Designing a nanobody against the PINc domain of Nob1

A tyrosine on one helix of the target offers a binder both an aromatic ring to lie against and a hydroxyl for hydrogen bonding. Nearby are small alanines, leucines and a strand bearing a glutamate. The target is the PINc domain of the endoribonuclease Nob1 from Pyrococcus abyssi, and the binder is a nanobody. All structures and binding outcomes here come from computation, not measurement.

Target sequence: LKLVLDSSVFIQGLDIEGYTTPKVVDEVKDRESRILLESLISSGKVKVVEPSKEALRAVKNAALKTGEIEELSEADLEVLALAYELKAEVFSDDYNVQN

Starting nanobody: EVQLVESGGGVVQPGGSLRLSCAASGFISSLESMYWYRQAAGIERELIASILPLDLTDYVDSVKGRFTISRDNSENTMYLQMNSLRAEDTGLYYCAKPANSGLISFFPGPGIPAVWGQGTLVTVSS

Computed backbone of the complex, before any changes:
Amino acid sequence: LKLVLDSSVFIQGLDIEGYTTPKVVDEVKDRESRILLESLISSGKVKVVEPSKEALRAVKNAALKTGEIEELSEADLEVLALAYELKAEVFSDDYNVQN
Amino acid sequence: EVQLVESGGGVVQPGGSLRLSCAASGFISSLESMYWYRQAAGIERELIASILPLDLTDYVDSVKGRFTISRDNSENTMYLQMNSLRAEDTGLYYCAKPANSGLISFFPGPGIPAVWGQGTLVTVSS
């Protein structure tokens, strides 16, 4: 099982193994969340992987077609692109997944 | 929990076409993945096509270029258009989806979607 973690995971303080993206890492600013994130990266529990340009383009184009491009941040697009590329699930603790 | 019902299976000659439908009993979001699996005699059920968040699609090599997955969320229905059918495409075709959860699932986890239809039989024979 491969998981791609968005910033909400780290902001909520969840200790979950998986992948994340550079823009997610850049979004995590809170001191406690940053300490957790850096600990998980240094232990190898979280791996930072940049999605390919091909995957990112595919997701951006798909989001344009569905009209959802304006609702998704650059970090969101990277997370979706990486999950698409790795054939993984996105773990998110935010309302746009549930609602 | 949303229920899934497949239809559109039948008997067809090699080279023929069929369109399968998967009707959901409730709302299906554009961020929700859905899948088609098939099971031939003596073989484990295999994933063949996925419709992913934002309607991205993925296929196994054996069906790529011949099968097209799509969906109409206003009708809560997913489709599998099957062209250039071959004898090895014979089998029971299932649609499946993840359970409702906080995850955005692109592909199945450790081998199991949580919600399955009953299957529709496709027979490709001379």
């Amino acid at each position: 099982l491969k998981l791609v973690l968005d910033s909400s995971v780290f902001i909520q303080g969840l200790d979950i193994e998986g992948y994340t993206t550079p823009k997610v890492v850049d979004e995590v600013k809170d001191r406690e969340s940053r300490i957790l994130l850096e600990s998980l990266i240094s232990s190898g529990k979280v791996k930072v992987v940049e999605p390919s340009k091909e995957a990112l383009r595919a997701v951006k184009n798909a989001a344009l077609k569905t009209g959802e491009i304006e609702e998704l941040s650059e970090a969101d697009l990277e997370v979706l692109a990486l999950a698409y590329e790795l054939k993984a699930e996105v773990f998110s603790d935010d309302y746009n997944v549930q609602n | 929990e949303v229920q899934l019902v497949e239809s559109g299976g039948g008997v067809v000659q090699p080279g023929g076409s069929l369109r399968l439908s998967c009707a959901a009993s409730g709302f299906i979001s554009s961020l929700e993945s859905m899948y088609w699996y098939r099971q031939a005699a003596g073989i484990e059920r295999e994933l063949i096509a996925s419709i992913l968040p934002l309607d991205l699609t993925d296929y196994v090599d054996s069906v790529k270029g011949r099968f097209t997955i799509s969906r109409d969320n206003s009708e809560n229905t997913m489709y599998l258009q099957m062209n250039s059918l071959r004898a090895e495409d014979t089998g029971l075709y299932y649609c499946a989806k993840p359970a409702n959860s906080g995850l955005i699932s692109f592909f199945p986890g450790p081998g199991i979607p949580a919600v399955w239809g009953q299957g529709t039989l496709v027979t490709v024979s001379s």

Numbering runs sequentially along each chain, with no antibody scheme. In the starting model, that tyrosine, target Tyr84, meets the binder's Leu52 and Leu56 from the CDR2 loop and Phe106 from CDR3. Binder Leu54 lies against target Ala62 and Ala63, binder Ile104 pairs its backbone with target Val90, and binder Ser30 in CDR1 hydrogen-bonds to target Glu68. Each step makes one or more swaps in the binder and is compared with the best design so far.

Step 1. What happens with glutamate in place of Asp58, in CDR2? Prediction: The effect is large and positive. Asp58 has no steady contact with the target, whereas Glu58 hydrogen-bonds to target Tyr84, and binder Phe107 now also rests against that tyrosine. The charge is unchanged, so the likely advantage is reach, since an extra methylene carries the carboxylate farther out. This becomes the best design so far.

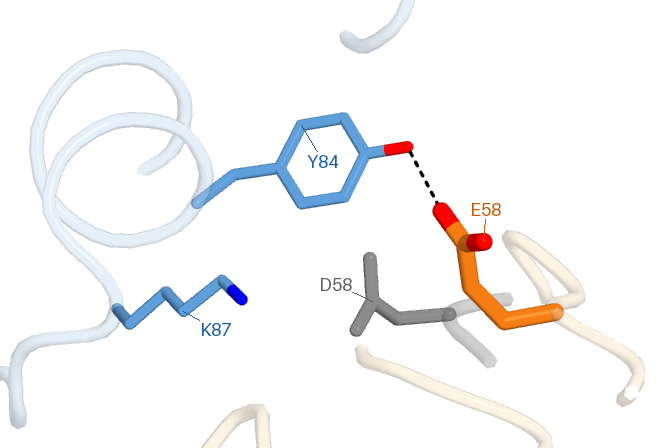
Glutamate in place of binder Asp58 beside target Tyr84 and Lys87, with the old side chain gray, the new one orange and the target's residues blue. These views use one predicted model apiece and draw its polar contacts as dashes; the text counts only contacts that most of the models share.

Step 2. What about threonine in place of Asn100, together with asparagine in place of Ser30, glutamate in place of Phe107 and leucine in place of Ala114? Prediction: The effect is about neutral. Asn30 keeps the hydrogen bond to target Glu68, and positions 100 and 114 have no steady contact before or after. Where Phe107 lies against target Tyr84 and Lys87, Glu107 only grazes Leu1, Lys87 and Ala88. CDR3 gains backbone hydrogen bonds to target Tyr95, while binder Leu52 and Glu58 lose touch with Tyr84. Gains and losses may cancel, and the set is not kept.

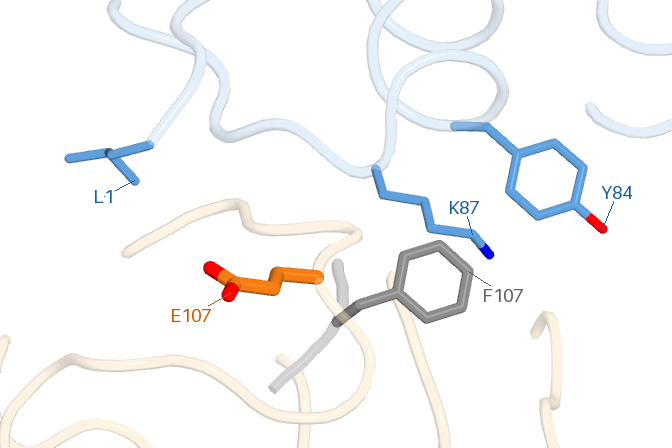
Glutamate in place of binder Phe107, with target Leu1, Tyr84 and Lys87.

Step 3. Does valine in place of Ile112, in CDR3, make a difference? Prediction: The effect is probably negative. Either side chain only brushes target Glu89. Elsewhere, CDR1 gains hydrogen bonds to target Gln98, while binder Asp55 leaves target Thr66 and binder Leu103 leaves Glu89. These scattered shifts do not clearly explain the result. Ile112 stays.

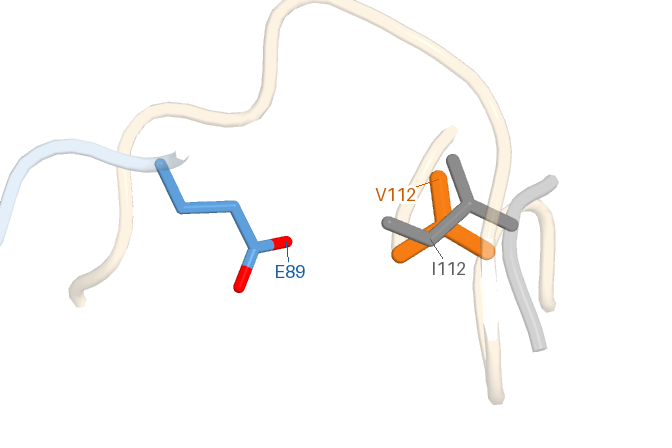
Valine in place of binder Ile112, near target Glu89.

Step 4. How does the design respond to glycine in place of Leu54, in CDR2? Prediction: A strongly negative effect follows. Leu54 nestles among target Ala62, Ala63, Glu68, Leu72 and Leu80, and with glycine the nanobody can no longer be placed reliably on the target. Small alanines leave room for a branched hydrophobic side chain, so removing it plausibly leaves a gap. Glycine may also loosen the loop. Leu54 is retained.

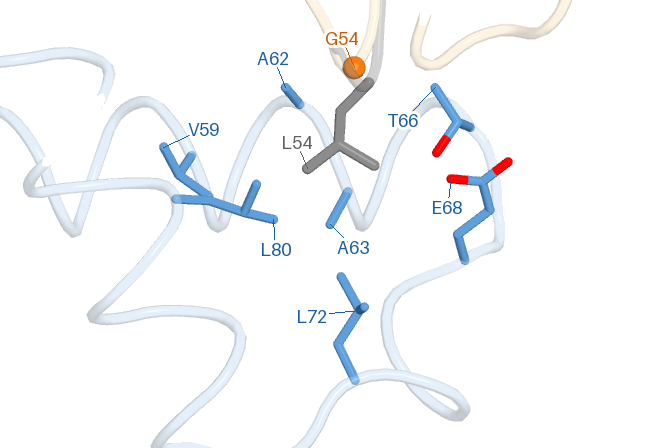
Glycine in place of binder Leu54, among target Val59, Ala62, Ala63, Thr66, Glu68, Leu72 and Leu80.

Step 5. What does tyrosine in place of Ser105 do in CDR3? Prediction: There is little net change. Serine both touches target Glu89 and hydrogen-bonds to it, while tyrosine keeps only the touch. Next door, binder Phe106 gains a backbone bond with target Ala88, but binder Leu103 comes away from target Glu89 and Phe91. A large ring evidently fits here, though with no clear benefit, and Ser105 remains.

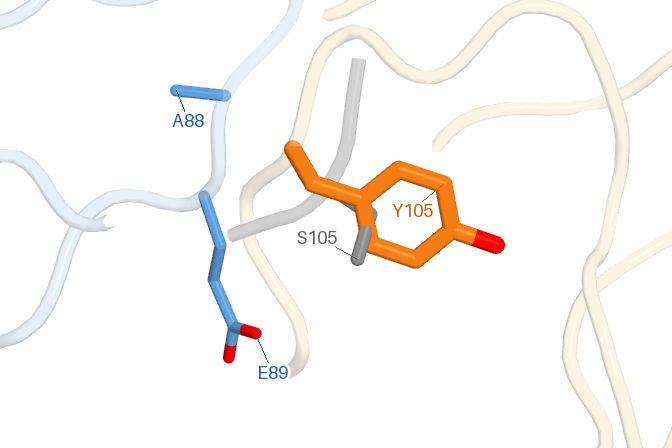
Tyrosine in place of binder Ser105, beside target Ala88 and Glu89.

Step 6. What if CDR3 takes leucine in place of Ile104, arginine in place of Ser105, isoleucine in place of Phe106 and tyrosine in place of Phe107? Prediction: Together they have a negative effect. Leu104 preserves the backbone pairing with target Val90, but Arg105 loses the hydrogen bond to target Glu89. Ile106 makes a backbone bond to Glu89 yet gives up the phenylalanine's seat on target Leu80, Ala83 and Tyr84. Tyr107 keeps target Lys87 without Tyr84, and binder Glu58 loses its bond to Tyr84 too. Taking the ring off that hydrophobic patch is a plausible cause, although no swap is tested separately. None is kept.

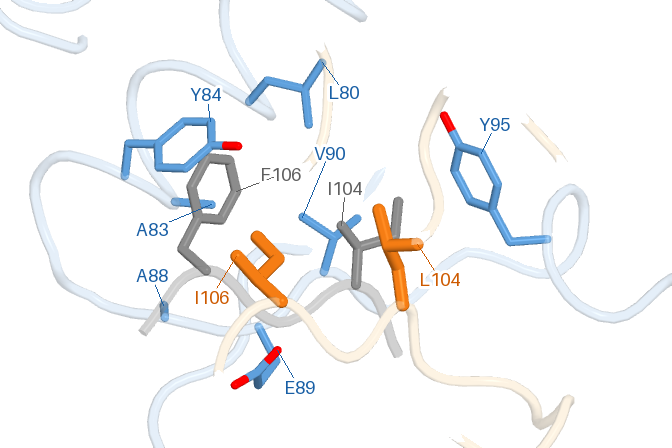
Leucine in place of binder Ile104 and isoleucine in place of Phe106, with target Leu80, Ala83, Tyr84, Ala88, Glu89, Val90 and Tyr95.

Step 7. How does isoleucine in place of Leu56, in CDR2, compare? Prediction: The two come out about level. Leucine touches target Ala58, Ala62 and Tyr84, and isoleucine, which branches nearer the backbone, keeps Ala62 and Tyr84. This part of the helical surface seems to accept either hydrophobic shape. The best design so far keeps Leu56.

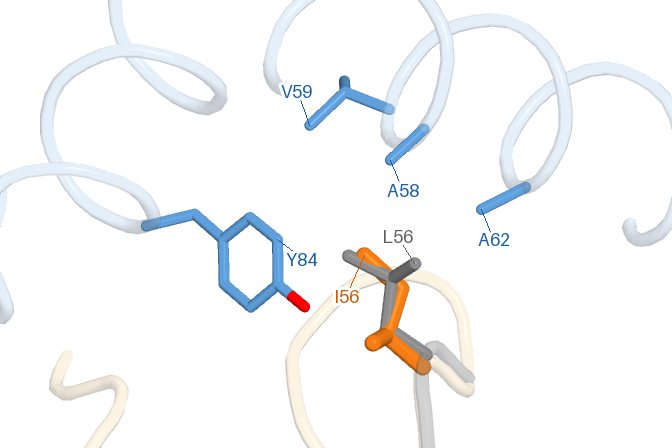
Isoleucine in place of binder Leu56, with target Ala58, Val59, Ala62 and Tyr84.

Step 8. What comes of asparagine in place of Asp55, proline in place of Ser101, tyrosine in place of Phe107 and valine in place of Ile112? Prediction: The combined effect is negative. In CDR2, position 55 slips from resting on target Thr66 to skimming it. In CDR3, Pro101, like the serine, has no steady contact, Val112 stays at the margin, and Tyr107 holds target Lys87 but not Tyr84. CDR3 gains hydrogen bonds to target Ser92, Val97 and Asn99, while binder Glu58 and Ser105 lose theirs to Tyr84 and Glu89. Those losses may outweigh the gains, but no one swap can be blamed. The set is dropped.

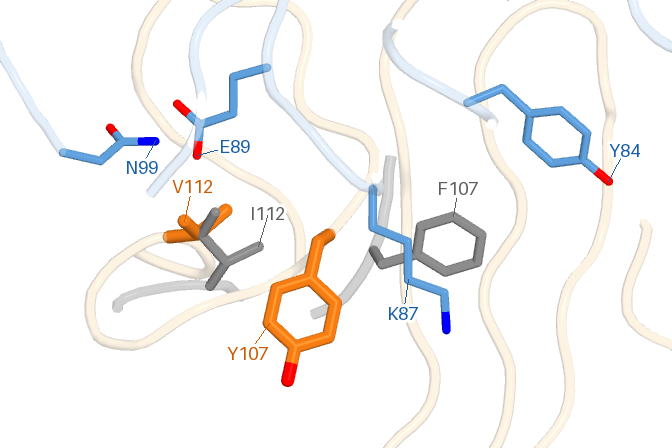
Tyrosine in place of binder Phe107 and valine in place of Ile112, with target Tyr84, Lys87, Glu89 and Asn99.

Step 9. And asparagine in place of Ser105? Prediction: Its effect is negative. Asparagine touches and hydrogen-bonds to target Glu89 just as serine does. Binder Leu103 loses its contact with Glu89, and CDR1 picks up target Asn96. Tyrosine at 105 costs the same Leu103 contact without a penalty, so neither that loss nor size alone explains this result. Serine stays.

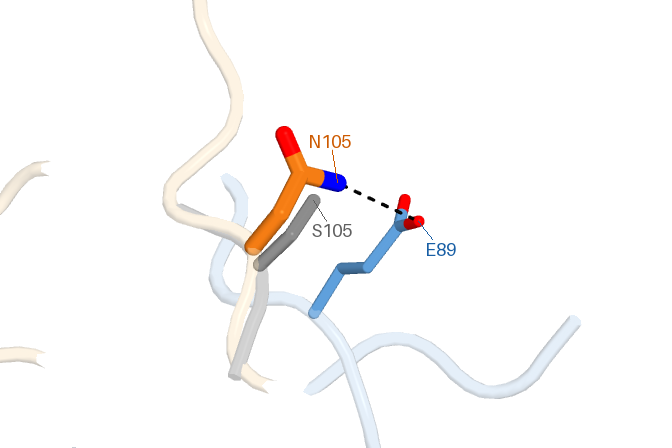
Asparagine in place of binder Ser105, beside target Glu89.

Step 10. What follows from threonine in place of Ser101, in CDR3? Prediction: The effect is essentially neutral. Serine has no steady partner, threonine makes only glancing contact with target Val97, and binder Leu103 newly meets target Leu3. An added methyl group at the edge of the interface seems to matter little. The swap is not carried forward.

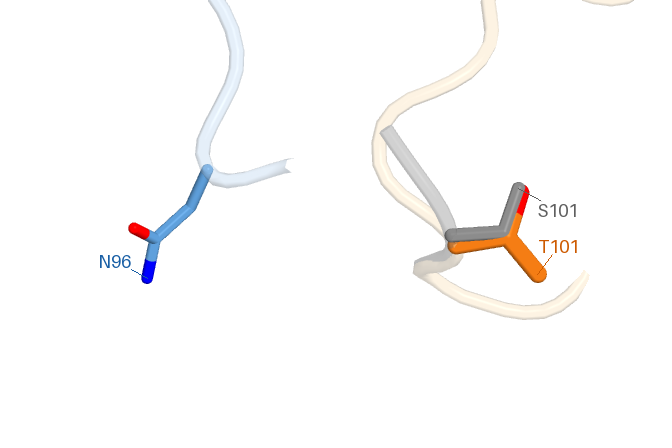
Threonine in place of binder Ser101, near target Asn96.

Step 11. How does histidine in place of Leu103 fare in the same loop? Prediction: The swap has a negative effect. Leucine lies against target Glu89 and Phe91. Histidine stays on Phe91, hydrogen-bonds to Glu89 and adds a backbone bond to target Gln98, while binder Ile104 loses target Tyr95. A polar group must shed water to enter an interface, and the new bonds may not repay that cost. Leu103 remains.

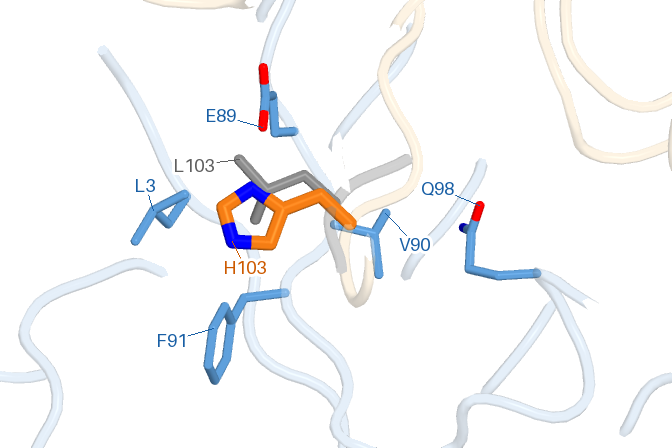
Histidine in place of binder Leu103, with target Leu3, Glu89, Val90, Phe91 and Gln98.

Step 12. What if CDR3 has glutamate in place of Phe107, glycine in place of Pro110, asparagine in place of Pro113 and leucine in place of Ala114? Prediction: The effect is slightly positive. Glu107 gives up the ring's contacts with target Tyr84 and Lys87 and sits near target Glu89, a like charge. The other swapped positions have no steady contact before or after. Binder Phe106 gains a backbone bond with target Ala88, and both it and Pro108 settle against Lys87. Meanwhile binder Leu52 and Glu58 lose Tyr84, and Leu103 loses target Phe91. Replacing the prolines may let the loop seat differently, but the credit belongs to the group. All four swaps enter the best design so far.

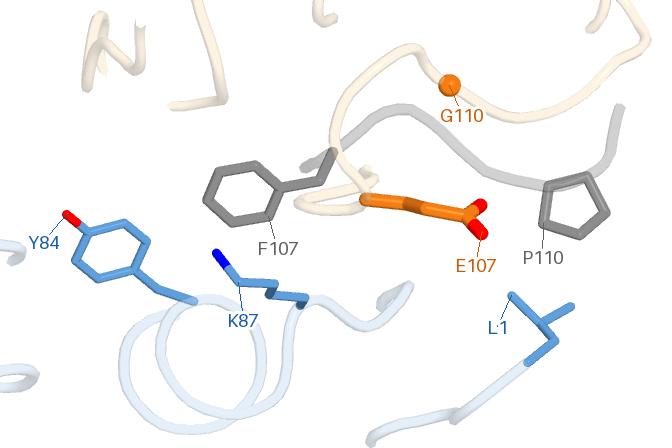
Glutamate in place of binder Phe107 and glycine in place of Pro110, with target Leu1, Tyr84 and Lys87.

Step 13. What is the result of asparagine in place of Asp55, glycine in place of Ile104, isoleucine in place of Glu107 and phenylalanine in place of Pro108? Prediction: The effect is negative, and large. Beforehand, binder Asp55 rests on target Thr66, Pro108 on Lys87, and Ile104 on Val90 and Val97, with Glu107 near Glu89. Afterward the model finds no trustworthy arrangement of the complex. Glycine at 104 is a reasonable suspect, since it removes a hydrophobic side chain and may unsettle the backbone pairing with Val90, but the other swaps could contribute. None is adopted.

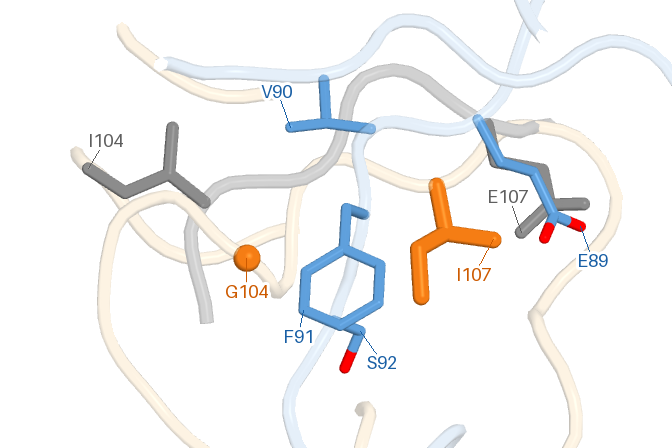
Glycine in place of binder Ile104 and isoleucine in place of Glu107, with the old binder laid onto the new pose beside target Glu89, Val90, Phe91 and Ser92.

Step 14. What does threonine in place of Asn100 do on its own? Prediction: A slight positive effect appears. Neither residue makes steady contact with the target from this CDR3 position, so the contacts offer no explanation. The same swap is part of the neutral set in step 2, but here it stands alone in an altered loop. Thr100 joins the best design so far.

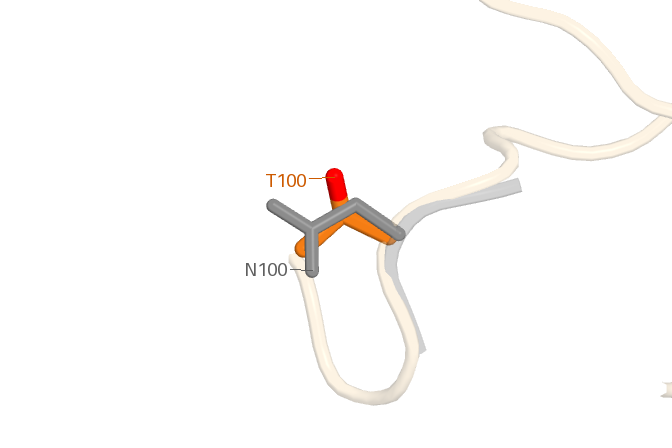
Threonine in place of binder Asn100, with no target residue close enough to draw.

Step 15. What happens with tyrosine in place of Pro108, in CDR3? Prediction: The effect comes out negative. Both residues lean on target Lys87, and binder Thr100 and Ser101 even gain contacts with target Tyr95. The contacts do not account for the decline, though proline's rigidity may help shape this part of the loop. Pro108 stays.

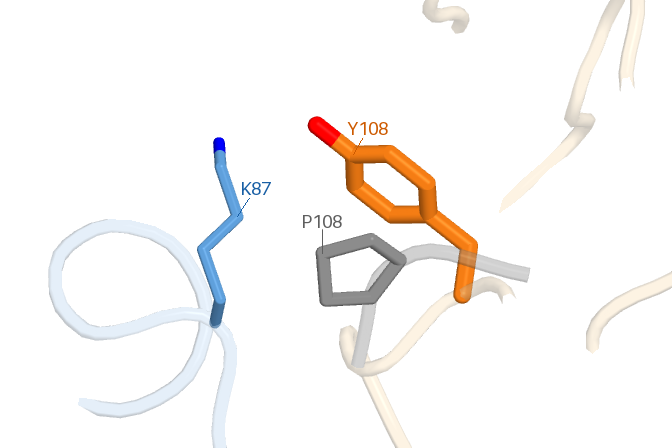
Tyrosine in place of binder Pro108, beside target Lys87.

The best design overall is the one from step 14, carrying Glu58, Thr100, Glu107, Gly110, Asn113 and Leu114. Its predicted binding is far better than that of the start, and its interface is modelled with confidence. In this complex, binder Glu58 forms a salt bridge with target Lys87.

Final nanobody: EVQLVESGGGVVQPGGSLRLSCAASGFISSLESMYWYRQAAGIERELIASILPLDLTEYVDSVKGRFTISRDNSENTMYLQMNSLRAEDTGLYYCAKPATSGLISFEPGGGINLVWGQGTLVTVSS

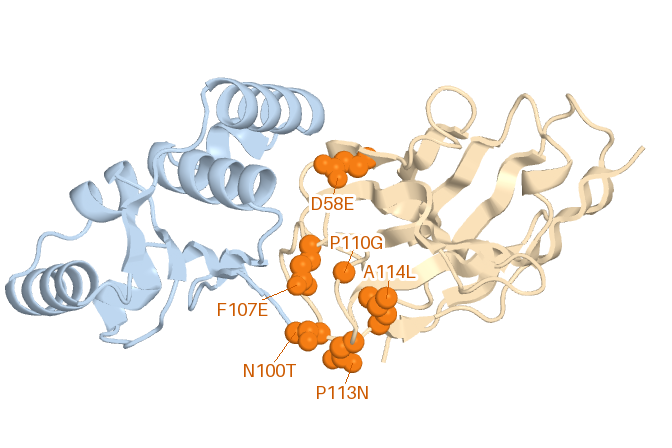
The whole final complex, with the target pale blue, the binder pale orange and the side chains that differ from the start as orange spheres.

So what does this target want from a binder? On its helices, the predictions favor hydrophobic side chains: leucine at binder position 54 against target Ala62 and Ala63, leucine or isoleucine at 56 against Ala62 and Tyr84, and probably phenylalanine at 106 across Leu80, Ala83 and Tyr84. At binder position 58 they clearly prefer glutamate to aspartate, within reach of target Tyr84 or Lys87. A small polar residue at 30 supplies a hydrogen bond to target Glu68.

Along the target's strand, the favored design pairs the backbones of binder residues 104 and 106 with target Val90 and Ala88. It keeps leucine at 103, a branched hydrophobic residue at 104, serine at 105 (where tyrosine is tolerated) and proline at 108. Threonine at 100 and the grouped swaps at 107, 110, 113 and 114 bring small predicted gains.

The predictions argue against glycine at 54, histidine at 103, asparagine at 105, tyrosine at 108 and probably valine at 112. Glycine at 104 and loss of the ring at 106 are also suspect, though each appears only alongside other swaps. Several poorer designs gain hydrogen bonds, so the predictions favor preserving the hydrophobic fit and backbone pairing over simply adding polar contacts.